Interviewer: What is the starting design, and how does it sit on its target, N-acetylglutamate synthase?

Target sequence: MPTYHNKIFRPVQNTGNGETSSETRFHYQQSGNILSAAYQGGRIIQGHLLGLVDESGCIDMVYHQINDRGEIMTGKCHSIPEILPNGKIRLHEKWAWTSGDMSEGYSVIEEV

Starting nanobody: ELQLVESGGGLVQAGGSLTVSCAASGFTFESLLSGWSRQAPGKERELVAAIWKGGSLTYADTVKGRFTISRDNAKNTLYLQMNSLKPEDTAMYYCAKVVVENGRPVWYWGQGTQVTVSG

The predicted pose of the binder on its target:
């Protein structure tokens, strides 16, 4: 099972009205099966997520963030890990806004 | 042995349509994800469309409204219908499936089928 503790992730791909950019950084922490992270960069002034890591290392999470228009945005996300040949983690993410237009998308983030 | 074999690629004029197929064999586990990625020369591989466990669909912005992912479970085949093709859709198209093996997600990829859009 992969561990996410003390790992930093950066976006590689995103879709739709997602707010991440190449400047966004996610600082993951993990205690047992509980995952948390703080993130910022791009249109995101400050963001936080809380998630559960299942036995296979997949993550179900909820998140909330303040964007550069001063709006509070919330969403949910499911991540599937891919372990790269160099041992680093790439996360493939299906996300959906639970605020605003309720739109959905996907993203890929990789361990720095 | 688990295998994914893509077919249906080829040369097509801009504005045209093409369907690519992915035949899966040997898979005995439910997939976390079944999907299509593409890689154009000099670019990173990009997820194009996916069916996630539970049936939800995702599409890259560049293909929304033009591409449709589907599957035929009886034939164990995944499809990508590509309409209104543009030269920037030119790429090697890869099928992917993700299954849990020994408690970990394992990514399987095919060898790819080339789609070339001219005009």
């Amino acid at each position: 099972m992969p561990t996410y503790h003390n790992k930093i992730f950066r976006p590689v791909q995103n879709t739709g009205n997602g707010e991440t950019s190449s400047e966004t950084r996610f600082h993951y922490q993990q205690s047992g099966n509980i995952l948390s992270a703080a993130y910022q960069g791009g249109r995101i002034i400050q963001g936080h997520l809380l998630g559960l890591v299942d036995e296979s290392g997949c993550i179900d999470m909820v998140y909330h963030q303040i964007n550069d228009r001063g709006e509070i945005m919330t969403g949910k996300c499911h991540s599937i890990p891919e372990i790269l040949p160099n041992g680093k983690i790439r996360l493939h993410e299906k996300w959906a806004w639970t605020s605003g237009d309720m739109s959905e998308g996907y993203s890929v983030i990789e361990e720095v | 042995e688990l295998q994914l074999v893509e077919s249906g690629g080829g040369l097509v004029q801009a504005g045209g349509s093409l369907t690519v197929s992915c035949a899966a064999s040997g898979f005995t586990f439910e997939s976390l994800l079944s999907g299509w990625s593409r890689q154009a020369p000099g670019k990173e591989r990009e997820l194009v469309a996916a069916i996630w466990k539970g049936g939800s669909l995702t599409y890259a912005d560049t293909v929304k409204g033009r591409f449709t992912i589907s599957r035929d479970n009886a034939k164990n085949t995944l499809y990508l219908q590509m309409n209104s093709l543009k030269p920037e859709d030119t790429a090697m198209y890869y099928c992917a499936k993700v299954v849990v093996e020994n408690g970990r997600p394992v990514w399987y990829w095919g060898q790819g089928t080339q789609v070339t859009v001219s005009g």

Designer: It lies mainly across the target's strands. Numbering runs sequentially along each chain, without an antibody scheme. Binder Leu32 and Leu33 in CDR1, Trp52 in CDR2, and Pro105 and Trp107 in CDR3 surround target Ile80. In the framework, Leu47 hydrogen-bonds through its backbone to target Gln13 and Tyr106, while Asp61 meets target Thr15 and Gly16. All structures and binding effects here are computed predictions, not experimental measurements.

Interviewer: What happens in the first step, Ser56Thr/Gly103Asn on the binder?

Designer: Binder Ser56 hydrogen-bonds to target Lys94, and Gly103 grazes target Glu55 and Ser56. Predicted binding is improved, so this becomes the reference, the design that subsequent steps build on and are compared with. Threonine trades the hydrogen bond for packing on Lys94, asparagine stays peripheral, and binder Trp52 gains contact with target His92. Neither substitution can be credited alone.

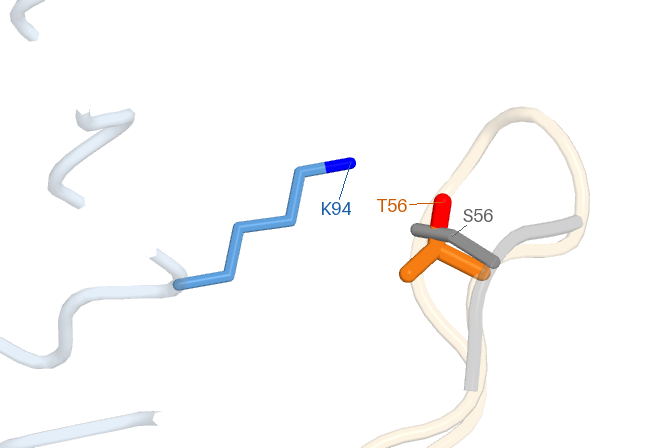
Ser56Thr beside target Lys94, with the old side chain gray, the new one orange and target residues blue. The close-ups each come from a single predicted structure, whose polar contacts are dashed; some don't hold up in repeat predictions, and the text doesn't count them.

Interviewer: And Asn103His?

Designer: The asparagine only brushes target Glu55 and Ser56. Predicted binding is essentially unchanged, and the reference stays. Histidine makes the same faint contacts, which probably leaves little to distinguish them.

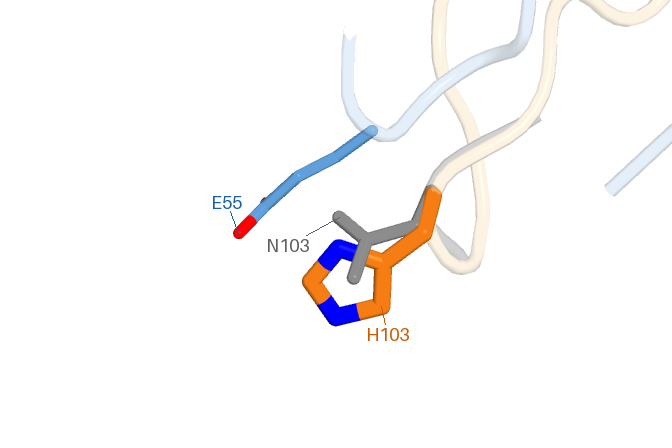
Asn103His beside target Glu55.

Interviewer: What about Trp52Tyr/Lys53Leu?

Designer: Binder Trp52 rests against target His78, Ile80, His92, Glu93 and Lys94, whereas the binder's Lys53 just reaches that lysine. Predicted affinity is much lower, with no reliable placement of the nanobody. Tyrosine may be too small to cover this patch, although the leucine could contribute too.

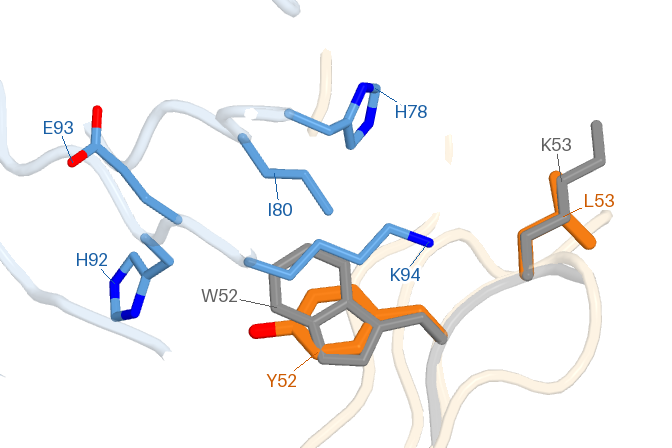
Trp52Tyr/Lys53Leu overlaid on the reference pose, with target His78, Ile80, His92, Glu93 and Lys94.

Interviewer: How does Lys53Trp/Trp107Ser fare?

Designer: Binder Lys53 skims target Lys94. Binder Trp107 lies against target Ile80, Glu82 and His92 and hydrogen-bonds to the backbone of target Pro81. The pair greatly reduces predicted binding, leaving no trustworthy complex to inspect. Serine probably cannot replace the ring's surface or reach, but its effect isn't isolated.

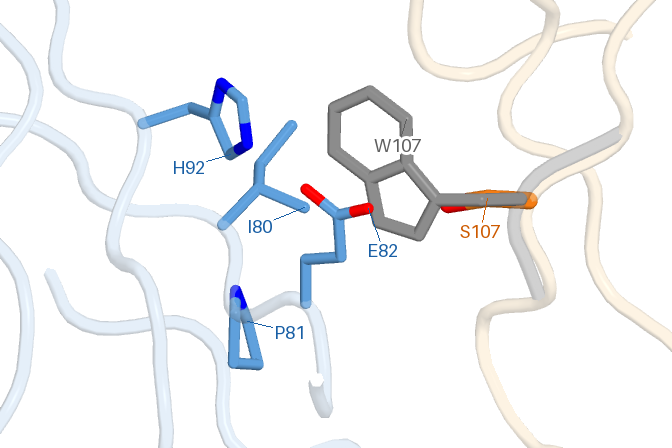
Trp107Ser overlaid on the reference pose, with target Ile80, Pro81, Glu82 and His92.

Interviewer: And Asn103Arg/Trp107Glu?

Designer: This replaces the light touch on target Glu55 and Ser56 and the ring beside target Ile80 and Glu82. Predicted binding is sharply reduced, and the binding position is uncertain. Glutamate would bring negative charge near both a hydrophobic side chain and another acid, a plausible penalty.

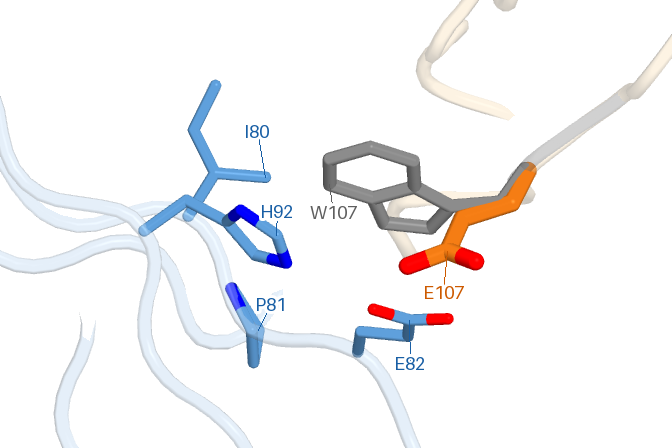
Trp107Glu overlaid on the reference pose, near target Ile80 and Glu82.

Interviewer: What does Trp52Asp/Trp107Leu do?

Designer: Both tryptophans contact target Ile80 and His92. Without them, predicted affinity is far lower, and no dependable arrangement emerges. Losing two broad rings likely strips away much of the central packing.

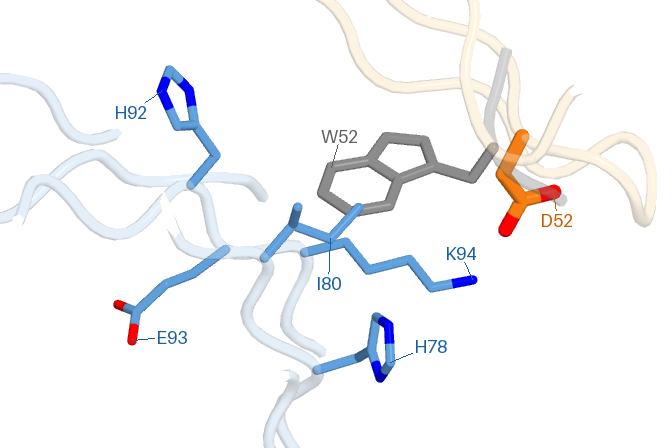
Trp52Asp overlaid on the reference pose, near target Ile80, His92 and Glu93.

Interviewer: And Trp52Lys/Thr58Val?

Designer: Binder Trp52 covers the patch around target Ile80 and Lys94, and binder Thr58 leans on target Tyr106. Predicted binding is greatly reduced, with no convincing fit. A flexible lysine may fill the ring's space poorly and repel target Lys94; valine's share is unknown.

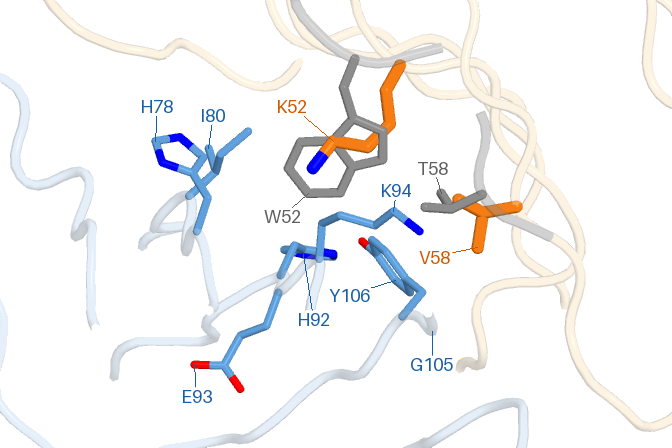
Trp52Lys/Thr58Val among target residues including Ile80, Lys94 and Tyr106.

Interviewer: What comes of Asn103Gln/Trp107Leu?

Designer: The asparagine skirts target Glu55 and Ser56, while the tryptophan bonds to the backbone of target Pro81. Much lower predicted affinity follows, and the new contacts can't be assigned. Leucine is hydrophobic but lacks the flat ring and its hydrogen-bond donor, which seems likelier to matter than the lengthened amide.

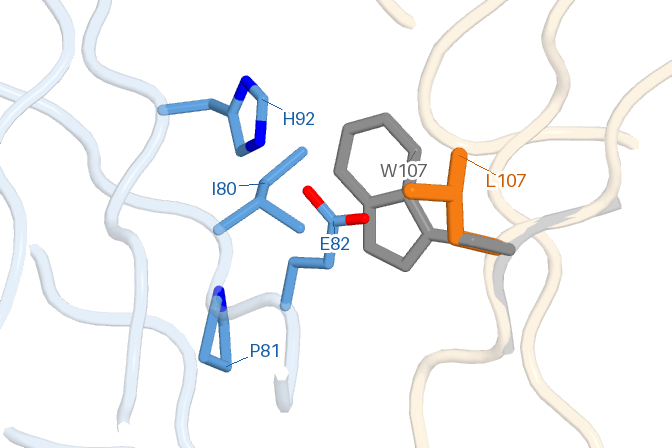
Trp107Leu overlaid on the reference pose, near target Ile80 and Pro81.

Interviewer: What about Trp107Arg alone?

Designer: Here only the ring against target Ile80, Glu82 and His92 is replaced. That suffices to reduce predicted binding severely, with no credible docking. Arginine is large and can donate hydrogen bonds, so the site appears to need tryptophan's particular shape and nonpolar surface.

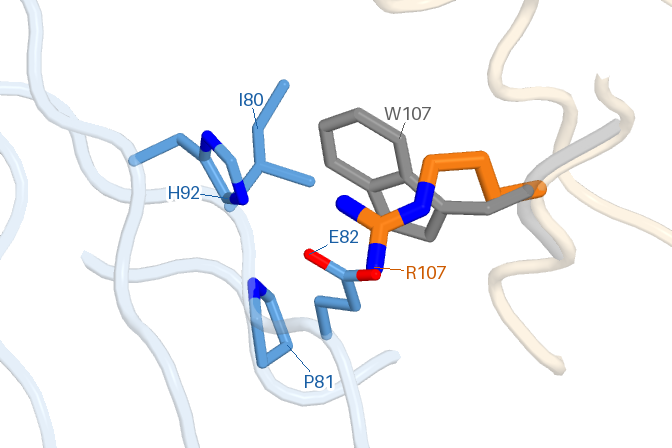
Trp107Arg overlaid on the reference pose, with target Ile80, Pro81, Glu82 and His92.

Interviewer: How does Tyr59Ile turn out?

Designer: Binder Tyr59, in CDR2, makes glancing contact with target Thr15. Predicted affinity is lower. Isoleucine instead grazes target Tyr106, and such slight contacts don't explain the loss.

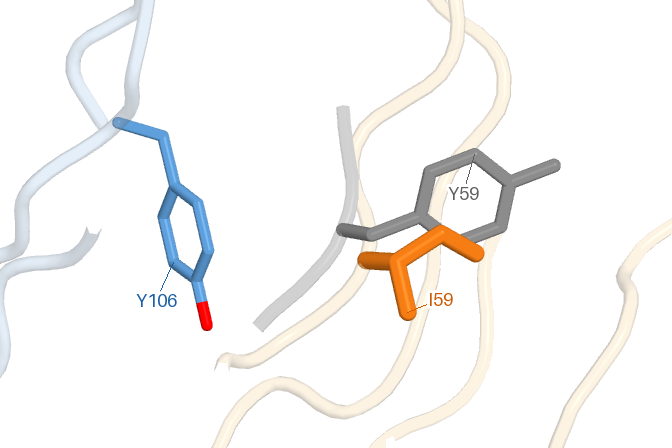
Tyr59Ile beside target Tyr106.

Interviewer: And Thr58Trp/Arg104His?

Designer: The threonine sits against target Tyr106, and the arginine hardly reaches target Ser56. Predicted binding is heavily reduced, and the nanobody can't be placed reliably. Tryptophan may be too bulky beside Tyr106, though the histidine could also be responsible.

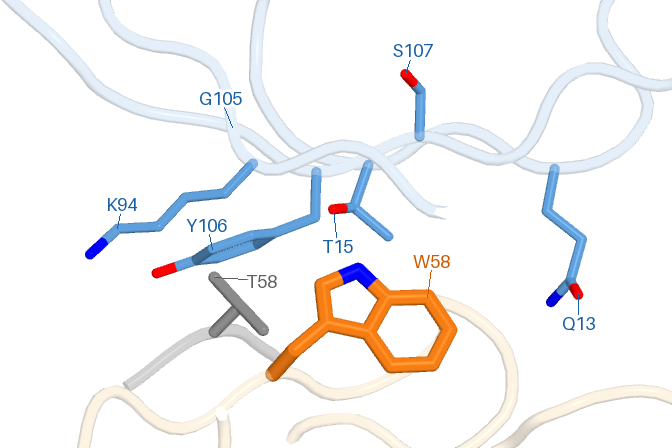
Thr58Trp among target residues including Gln13, Lys94 and Tyr106.

Interviewer: What happens with Leu32Tyr/Asn103Tyr?

Designer: Binder Leu32 touches target Ile80, with Asn103 at the fringe near target Glu55 and Ser56. This step lowers predicted affinity. Yet binder Tyr32 keeps Ile80 and adds packing and a hydrogen bond with target His78, while binder Tyr103 meets Glu55 and forms a backbone hydrogen bond with target Ser56. Binder Trp52 loses target His92, so the extra bulk perhaps disturbs the central fit. Added contacts need not mean a better design.

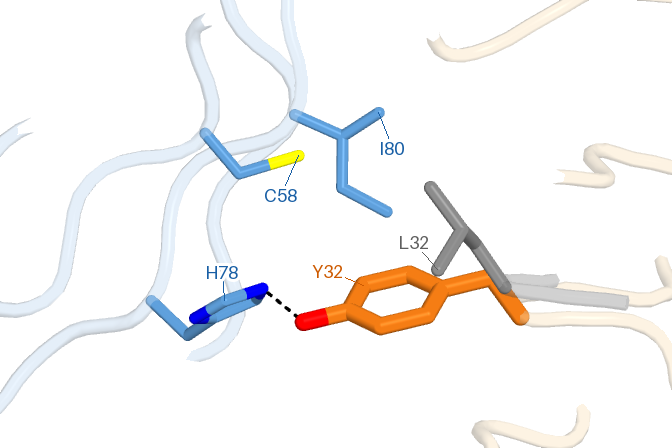
Leu32Tyr with target Cys58, His78 and Ile80.

Interviewer: And Trp52Gln by itself?

Designer: The tryptophan spans target His78, Ile80, His92, Glu93 and Lys94. Predicted affinity is far lower, with no well-defined complex. This isolates the position, and suggests that a narrow polar side chain cannot stand in for a ring bridging neighbouring strands.

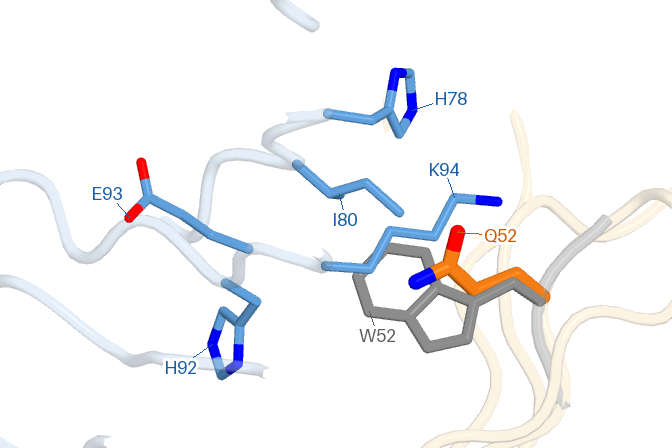
Trp52Gln overlaid on the reference pose, with target His78, Ile80, His92, Glu93 and Lys94.

Interviewer: What does Thr58Ala do?

Designer: Binder Thr58 rests on target Tyr106. Predicted binding is improved, and this becomes the reference. Alanine keeps that contact, while the binder's framework gains salt bridges from Glu44 to target Arg90 and from Arg45 to target Glu82. Against that, Arg45 approaches the like-charged Arg90, binder Leu33 loses target Ile80, and binder Trp52 loses target His78. The smaller side chain may let the nanobody settle into a better overall position.

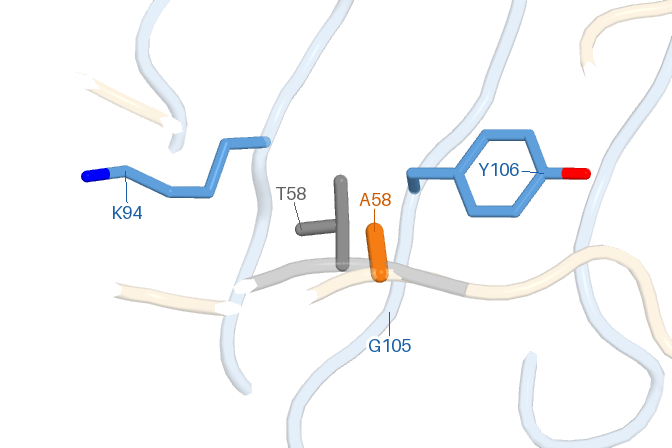
Thr58Ala with target Lys94, Gly105 and Tyr106.

Interviewer: How about Thr56Ser/Pro105Ala?

Designer: Binder Thr56 lies against target Lys94, and binder Pro105 against target Ser56, Ile80 and Pro81. Predicted affinity is higher, so both substitutions enter the reference. The restored serine only brushes Lys94. Alanine keeps Pro81 and makes a backbone-to-backbone hydrogen bond with target Ser56. Binder Leu33, Val100 and Trp107 gain packing on target Ile80, Ser56 and Pro81, respectively. Unlike proline, alanine has a backbone NH to donate, which may help seat CDR3, although the two substitutions aren't separated.

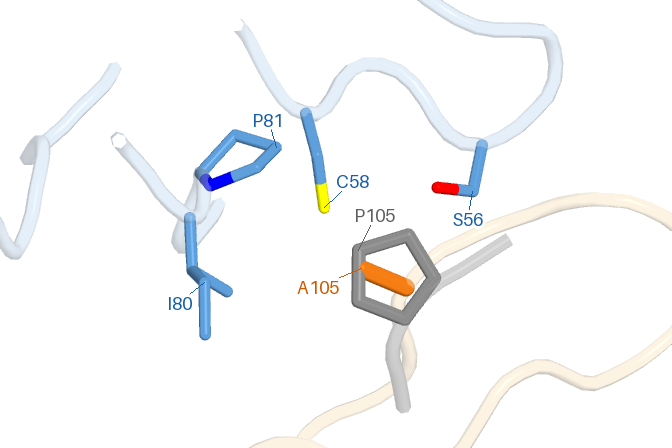
Pro105Ala with target Ser56, Cys58, Ile80 and Pro81.

Interviewer: And Asn103Gly/Ala105Pro?

Designer: The asparagine lightly touches target Glu55 and Ser56, and the alanine holds that backbone bond and contacts target Pro81. Predicted binding is greatly reduced. Proline again packs against target Ser56, Ile80 and Pro81, and glycine now supplies a backbone bond to that serine, but binder Leu33 and Val100 lose their packing. Where the loop makes its bond may matter more than simply having one, and glycine's flexibility could add a cost.

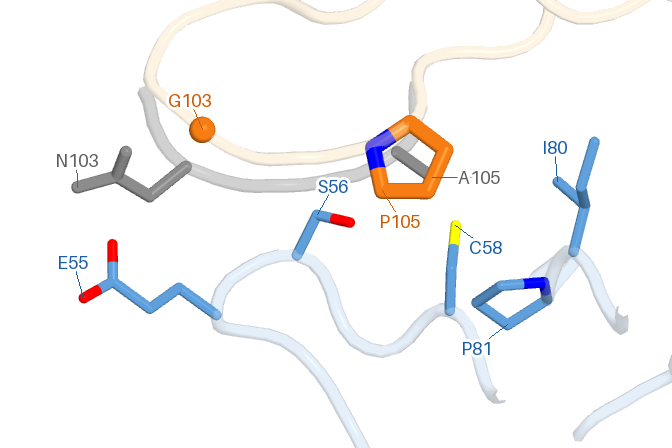
Asn103Gly/Ala105Pro with target Glu55, Ser56, Cys58, Ile80 and Pro81.

Interviewer: What about Trp52Asp/Trp107Lys?

Designer: In this reference, binder Trp52 contacts target His78, Ile80, Glu93, Lys94 and Tyr106, and binder Trp107 contacts target Ile80, Pro81, Glu82 and His92. Predicted affinity is much lower, and no reliable structure results. Charged side chains are probably poor covers for the nonpolar surface of Ile80.

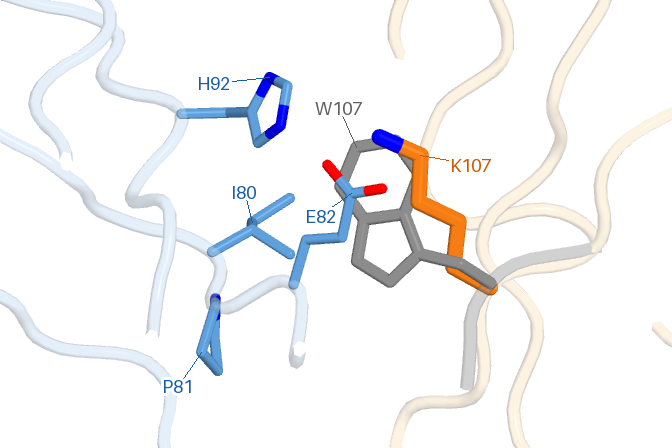
Trp107Lys overlaid on the reference pose, with target Ile80, Pro81, Glu82 and His92.

Interviewer: Which design comes out best overall?

Designer: The one carrying Thr58Ala/Gly103Asn/Pro105Ala, with binder position 56 back at serine. Its predicted binding is greatly improved over the start, and its interface is modelled with confidence.

Final nanobody: ELQLVESGGGLVQAGGSLTVSCAASGFTFESLLSGWSRQAPGKERELVAAIWKGGSLAYADTVKGRFTISRDNAKNTLYLQMNSLKPEDTAMYYCAKVVVENNRAVWYWGQGTQVTVSG

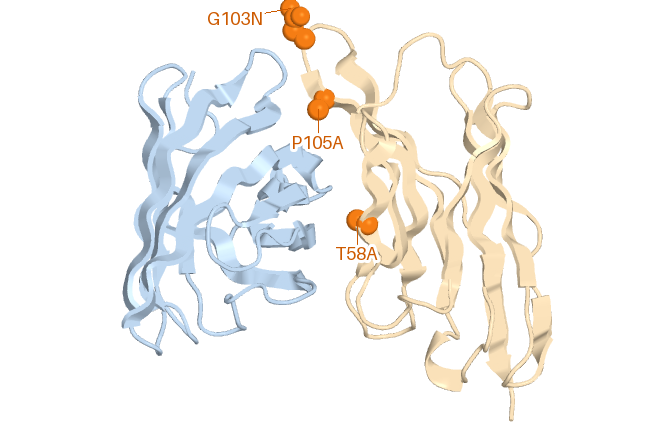
The final complex, with the target pale blue, the binder pale orange and side chains that differ from the start as orange spheres.

Interviewer: So what does this target want from a binder?

Designer: The predictions favor tryptophans at binder positions 52 and 107, flanking target Ile80 alongside the CDR1 leucines. They favor a small alanine at binder 58 against target Tyr106. In CDR3, they favor Ala105 bonding to the target's backbone, with asparagine or histidine comparable at 103, though the evidence for Ala105 comes from paired substitutions. The framework completes the modelled interface: Leu47 and Asp61 meet the target stretch from Gln13 to Gly16, Glu44 pairs with target Arg10 and Arg90, and Arg45 with target Glu82.

They disfavor replacing either tryptophan, and swapping binder Tyr59 for isoleucine. Less certainly, because the substitutions come in pairs, they argue against bulk at binder 58, tyrosines at both 32 and 103, and restoring glycine and proline at 103 and 105.